The target is a putative Ig domain-containing protein from Streptomyces.

Target sequence: MFDTGGTEPPGGDLKLTAPGPQTCRFLQDCTVQLTATGGTPPFTYRATGLPLGLGADAPGGRIGGRPWQTGTFQITATVTDSRGATATATFPLTVNWF

Starting binder: SYDFENDPAFRRLFLEAQREIYDQSPAALREYVEYELEQIKDMPRVRRYFLDVVAEFMREVNQ

Predicted starting complex, target first:
């Protein structure tokens, strides 16, 4: 009798690690790497709440650019795996003139 | 300390950022300027520099 559990198990629980508070400077290179654990690759990343000048690289999860706004921004990042599972994390990103 | 006032590359980036906002609409640039002036209201050196570069940009778009 075949073991019905012989199919490939689902990936571990998909999680997105919150990077903690981030600080960048106005109009200077600013990089935040998002990190997923578990789930089934490939991953697609998204972020909302970014200041003008920053964007997220969907396949790589790198938030980057030169921010054009100062202040504190509450960022919501989301990762989606190949099976449609999702995970979210939030963190503050502060942009200062100096 | 960082001396943004004597950095021509920084100034060019700021002019370019204003161009990108202005290309969305002139109203978007006004909203951005009002937002940022509030963030720097207690920093007179930064505020003076910011307004100087905004004025330079506005001269460029009005030529």
């Amino acid at each position: 009798m075949f073991d019905t559990g012989g199919t490939e198990p689902p990936g571990g629980d998909l999680k997105l690690t919150a990077p903690g508070p981030q600080t960048c400077r106005f109009l200077q290179d600013c990089t935040v790497q998002l990190t997923a654990t578990g789930g089934t690759p490939p991953f697609t990343y998204r972020a909302t709440g970014l200041p003008l000048g920053l964007g997220a690289d969907a396949p790589g999860g790198r938030i980057g650019g030169r921010p054009w706004q100062t202040g504190t921004f509450q960022i919501t990042a989301t990762v989606t795996d190949s099976r449609g599972a999702t995970a979210t994390a939030t963190f503050p990103l502060t942009v200062n003139w100096f | 300390s960082y001396d943004f006032e004597n950095d021509p590359a920084f100034r060019r980036l700021f002019l370019e950022a204003q161009r990108e906002i202005y290309d969305q609409s002139p109203a978007a640039l006004r909203e951005y300027v009002e937002y940022e002036l509030e963030q720097i209201k207690d920093m007179p050196r930064v505020r003076r520099y910011f307004l100087d570069v905004v004025a330079e940009f506005m001269r460029e778009v009005n030529q």

Every structure and binding effect described here is a computed prediction, and nothing has been measured.

## Round 1

What does F14M/A17E/Y49K do to the starting binder? It comes out far behind in the prediction, with no reliable placement on the target. In the starting design, helix 1 sets F14 against the target's F26 and L27 and A17 against its W68, while Y49 in helix 3 meets its W97. Losing aromatic rings and bringing charges to these hydrophobic partners may both be costly.

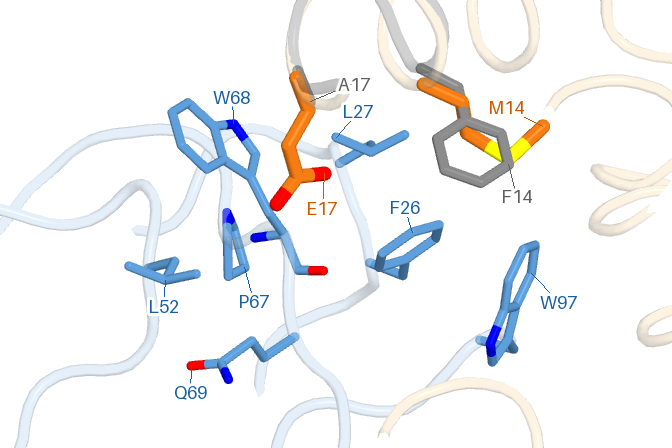
F14M and A17E, overlaid on the earlier pose near the target's F26, L27 and W68, with old side chains gray, new ones orange and target residues blue. In every panel, a dashed line is a polar contact in that particular model; the text goes by what most predictions agree on, which may be fewer bonds.

## Round 2

How about A17Y/I21L/Q39H? The variant is predicted to bind more weakly than the start. In helix 1, Y17 reaches the target's L27 as well as W68, and L21 keeps I21's contact with W68. Position 39 in helix 2 only grazes the target's T70 and G71, before and after. The binder's E20 loses W68, perhaps displaced by the bulky tyrosine.

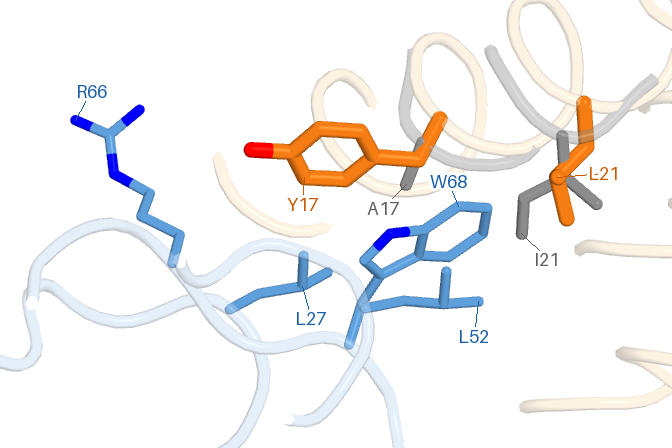
A17Y and I21L beside the target's L27 and W68.

## Round 3

Where does I40T/V46P lead? By the model, this binder is much less likely to bind, and its position is uncertain. I40 in helix 2 originally touches the target's W97, and V46 in helix 3 touches both W97 and F98. Threonine offers less hydrophobic surface and proline constrains the backbone, but the contacts do not reveal the cause.

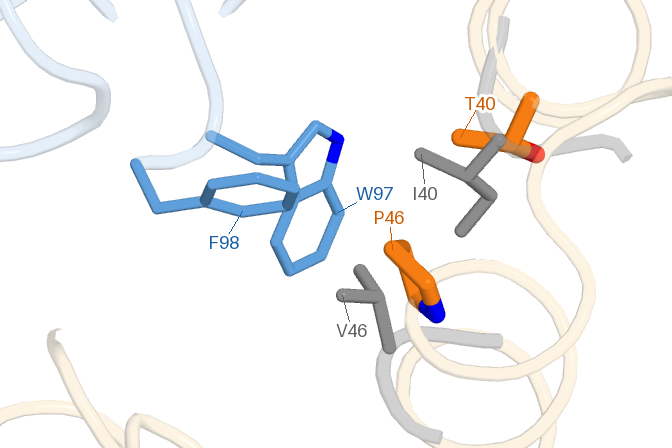
V46P and I40T with the target's W97 and F98.

## Round 4

And if I40T has different company, in L13E/F14L/I40T? This combination comes out ahead in the prediction and becomes the working design. In helix 1, L13 merely rests against the target's R66, whereas E13 forms a salt bridge with it and also touches L27. L14 retains the target's F26 and L27, and T40 retains W97. Pairing opposite charges is a plausible source of the gain, though no change is tested alone.

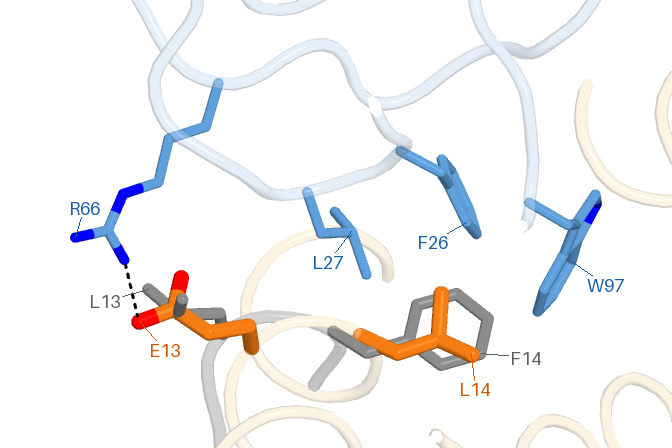
F14L and L13E near the target's F26, L27 and R66.

## Round 5

What happens to the new working design with F10P/E36P? It falls far behind in the prediction, and no convincing complex forms. The binder's F10 lies against the target's F26, L27 and W97, while E36 hydrogen-bonds to T70 through both backbone and side chain. Proline supplies neither a broad ring nor those bonds, and it may distort helices 1 and 2.

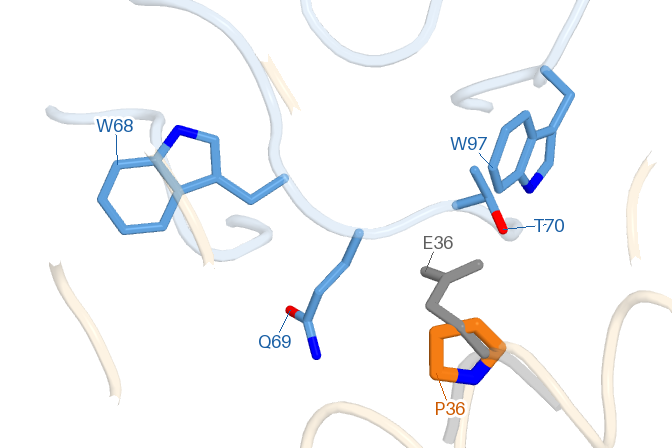
E36P, overlaid on the earlier pose, by the target's T70 and W97.

## Round 6

What follows from E36K/Y49V? The model finds binding far less likely and cannot settle on a placement. Lysine donates hydrogen bonds where the binder's glutamate accepts them, so it probably cannot serve the target's T70 in the same way. Valine at 49 also offers the target's W97 much less surface than tyrosine does.

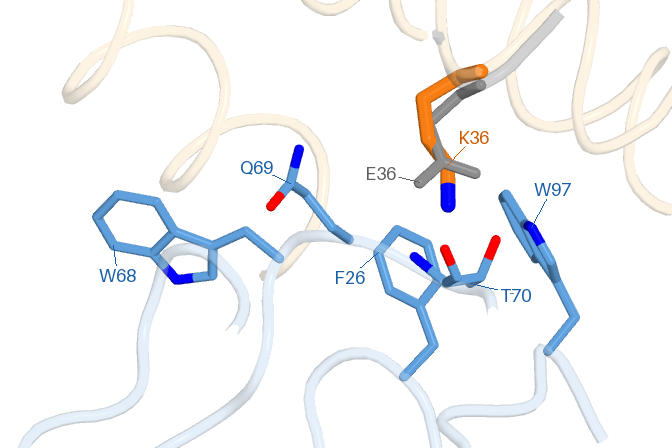
E36K, overlaid on the earlier pose, near the target's T70 and W97.

## Round 7

How does Y2W/L14N/E20K fare? Predicted binding is much weaker, with no dependable docking. Y2, in the binder's opening loop, touches the target's R25 and F98 and hydrogen-bonds to Q28, and tryptophan lacks its hydroxyl. Asparagine at 14 brings a polar group toward the target's hydrophobic F26 and L27, while lysine at 20 reverses a charge beside its W68. Any of these could contribute.

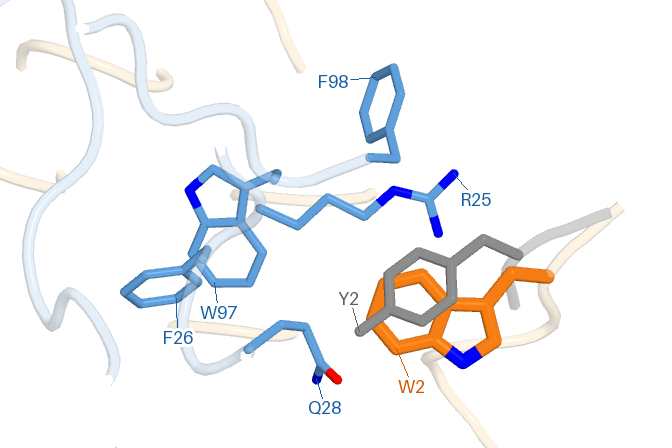
Y2W, overlaid on the earlier pose, with the target's R25, Q28 and F98.

## Round 8

What about the aromatic set E13W/A17W/Y35F? It lands far behind in the prediction, without a trustworthy fit. W13 cannot form the salt bridge to the target's R66, and W17 may be too large beside its W68. In helix 2, Y35 leans on the target's Q69 and hydrogen-bonds to the T70 backbone, presumably through the hydroxyl that phenylalanine lacks.

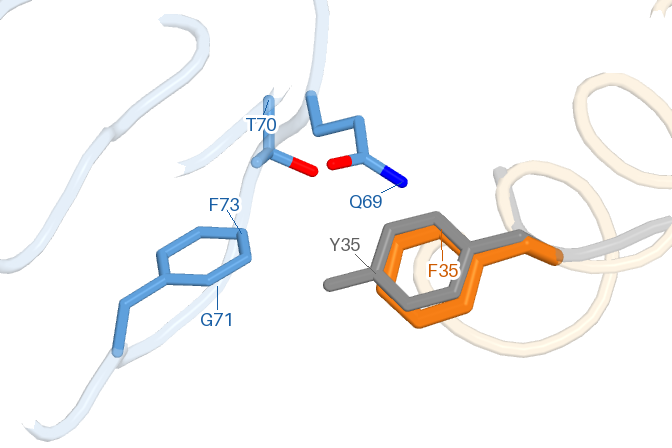
Y35F, overlaid on the earlier pose, next to the target's Q69 and T70.

## Round 9

What comes of F10Q/A17Y? The variant is much less likely to bind, by the model, and its arrangement is unresolved. Polar glutamine replaces the ring that joins the target's F26, L27 and W97. Tyrosine at 17, facing the target's W68, still allowed a complex in round 2. Suspicion therefore falls more on Q10, although the backgrounds differ.

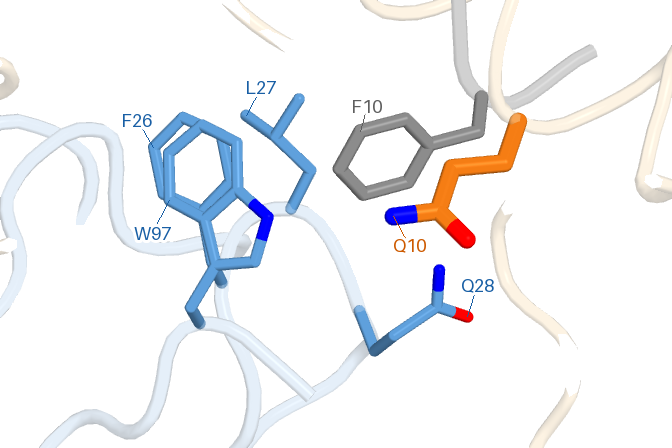
F10Q among the target's F26, L27 and W97.

## Round 10

How does the working design respond to L14M/Y49R? It is predicted to bind far more weakly and finds no clear seat on the target. Methionine is still hydrophobic, but more flexible than the leucine facing the target's F26 and L27. Arginine can stack on tryptophan, yet may be a poor substitute for Y49's ring against the target's W97.

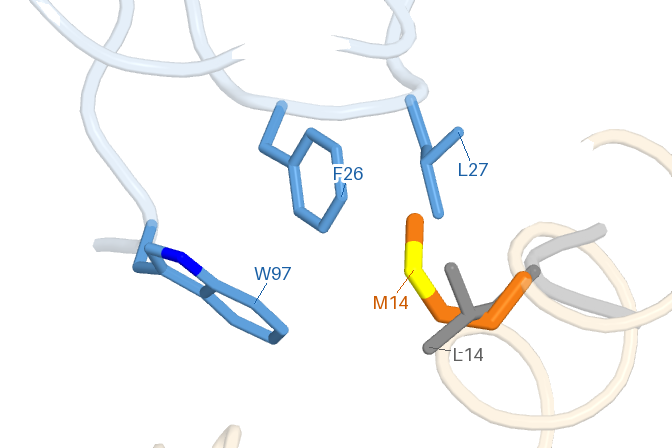
L14M, overlaid on the earlier pose, beside the target's F26 and L27.

## Round 11

What if V46P returns, as V46P/D52S? The pair comes out far ahead in the prediction and is carried forward as the working design. P46 touches the target's W97 and F98, as valine does, and the binder's position 52 in helix 3 makes no lasting contact with either side chain. Elsewhere, the binder's loop residues F4 and M43 gain the target's F98 and W97, respectively, while L14 loses F26.

Proline often suits the start of a helix, and here it may help arrange the neighbouring loop around the target's two rings. Yet V46P and I40T fared badly in round 3, so context matters, and D52S may share the credit.

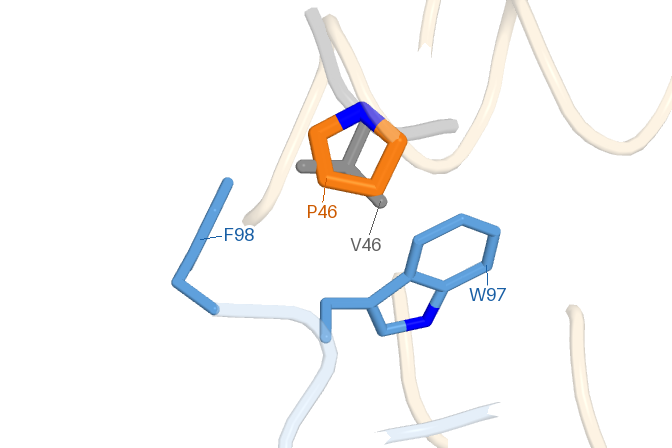
V46P against the target's W97 and F98.

## Round 12

Where does A17I/I21V/M43F stand against this working design? It comes out behind in the prediction. I17 adds the target's L27 to its W68 contact, and L14 regains F26. However, the shorter V21 keeps the target's W68 but loses L52, and F43 keeps F98 but loses W97. The binder's F4, E13 and E20 also lose close contact with F98, R66 and W68, respectively. As in round 2, extra bulk at 17 may cost its neighbours their fit.

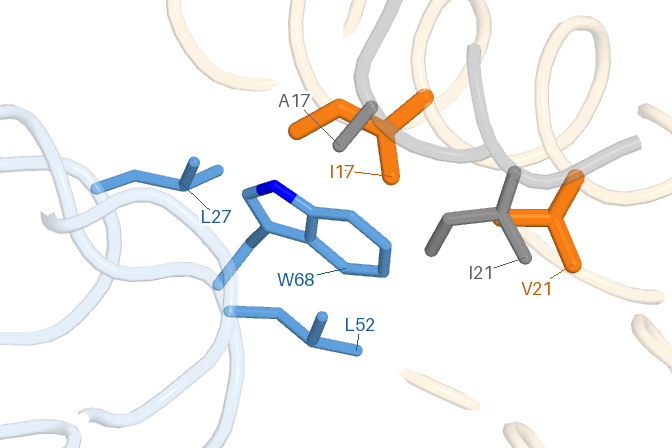
A17I and I21V with the target's L27, L52 and W68.

## Round 13

What is the effect of Y35N/E36S/P46L? The model rates binding much less likely and gives no firm placement. Asparagine and serine can form hydrogen bonds, but may be too short to reach the target's T70 as Y35 and E36 do. Leucine also removes proline's backbone constraint beside the target's W97 and F98.

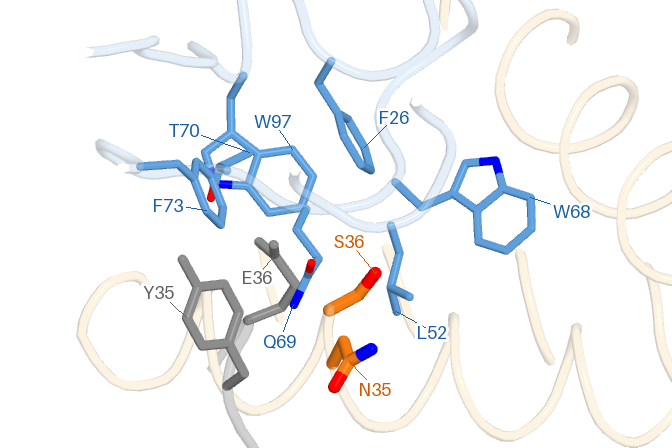
E36S and Y35N near the target's Q69 and T70.

## Round 14

How do two isoleucines, L14I/M43I, compare? They leave the design far behind in the prediction, with its docking in doubt. L14 touches the target's L27, and M43 spans its W97 and F98. Isoleucine is hydrophobic too, but branches next to the backbone, so shape may matter here as much as hydrophobicity.

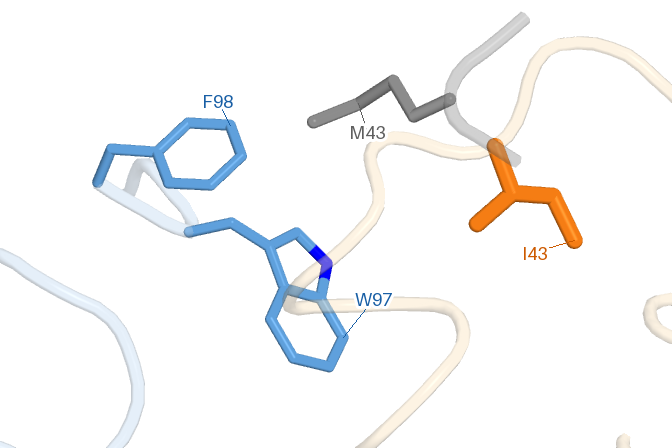
M43I, overlaid on the earlier pose, by the target's W97 and F98.

## Round 15

What does Y2E/P46F bring? Much weaker binding is predicted, and no credible complex emerges. Glutamate might pair with the target's R25, but it gives up the tyrosine that lies against R25 and hydrogen-bonds to Q28. Phenylalanine at 46 may crowd the target's W97 and F98, where the compact proline fits.

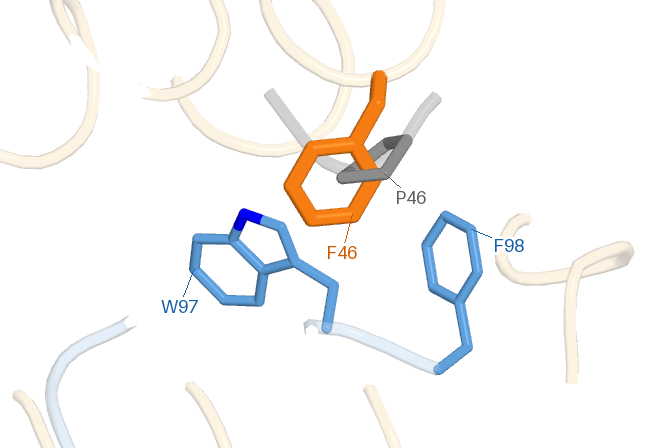
P46F with the target's W97 and F98.

## Round 16

And F4N/L14Q/Q39M? By the model, this variant is far less likely to bind, with no definite orientation. Polar amides replace F4, against the target's W97 and F98, and L14, against its L27. Those hydrophobic losses seem a likelier cause than the change at 39, which only skims the target's T70 and G71.

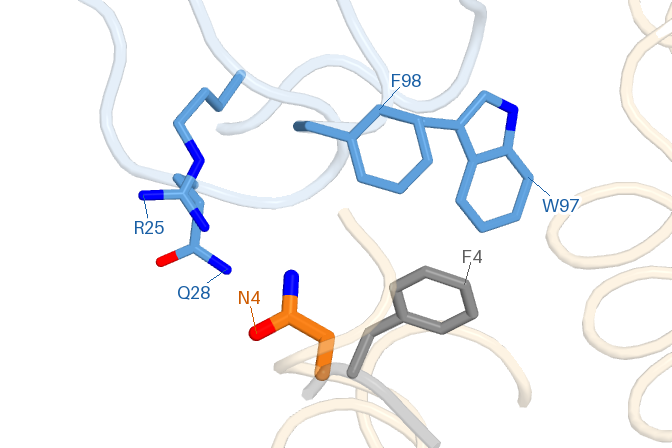
F4N, overlaid on the earlier pose, near the target's W97 and F98.

## Round 17

How does T40V/P46M turn out? It is predicted to bind much more weakly than the working design. V40 still touches the target's W97, and M46 still touches W97 and F98, but the unchanged M43 loses both. This fits the idea that proline helps position the loop, although the valine could also be responsible.

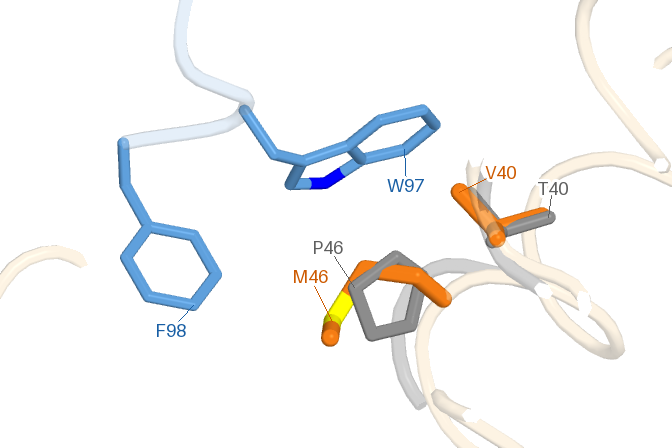
P46M and T40V beside the target's W97 and F98.

## What the target wants

The best design overall comes from round 11. It carries L13E/F14L/I40T/V46P/D52S and is predicted to bind much more tightly than the start.

Final binder: SYDFENDPAFRRELLEAQREIYDQSPAALREYVEYELEQTKDMPRPRRYFLSVVAEFMREVNQ

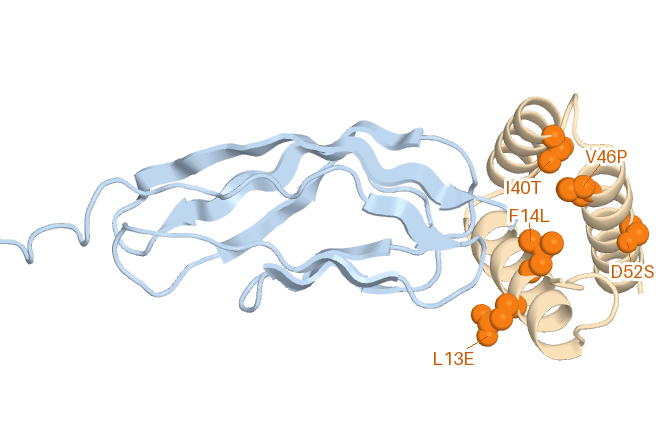
The whole final complex, with the target pale blue, the binder pale orange and side chains that differ from the start as orange spheres.

Because changes always come in groups, each preference is an inference. The predictions favor hydrophobic cover for the target's W97 and F98, from the binder's aromatic F4, F10, Y49 and F50, flexible M43 and compact P46, with T40 alongside. The target's F26 and L27 suit F10, helped by leucine at 14 against L27. Around the target's W68, they favor a small A17, with E20, I21 and Y32 close by.

The favored polar contacts are an acid at binder position 13 for the target's R66, Y2 for its Q28, and the hydrogen bonds of Y32, Y35 and E36 to its W68–T70 loop. The predictions argue against polar replacements at 4, 10 and 14, bulk at 17 or 46, losing the ring at 49, and shortening or removing the hydrogen-bonding groups at 35 and 36.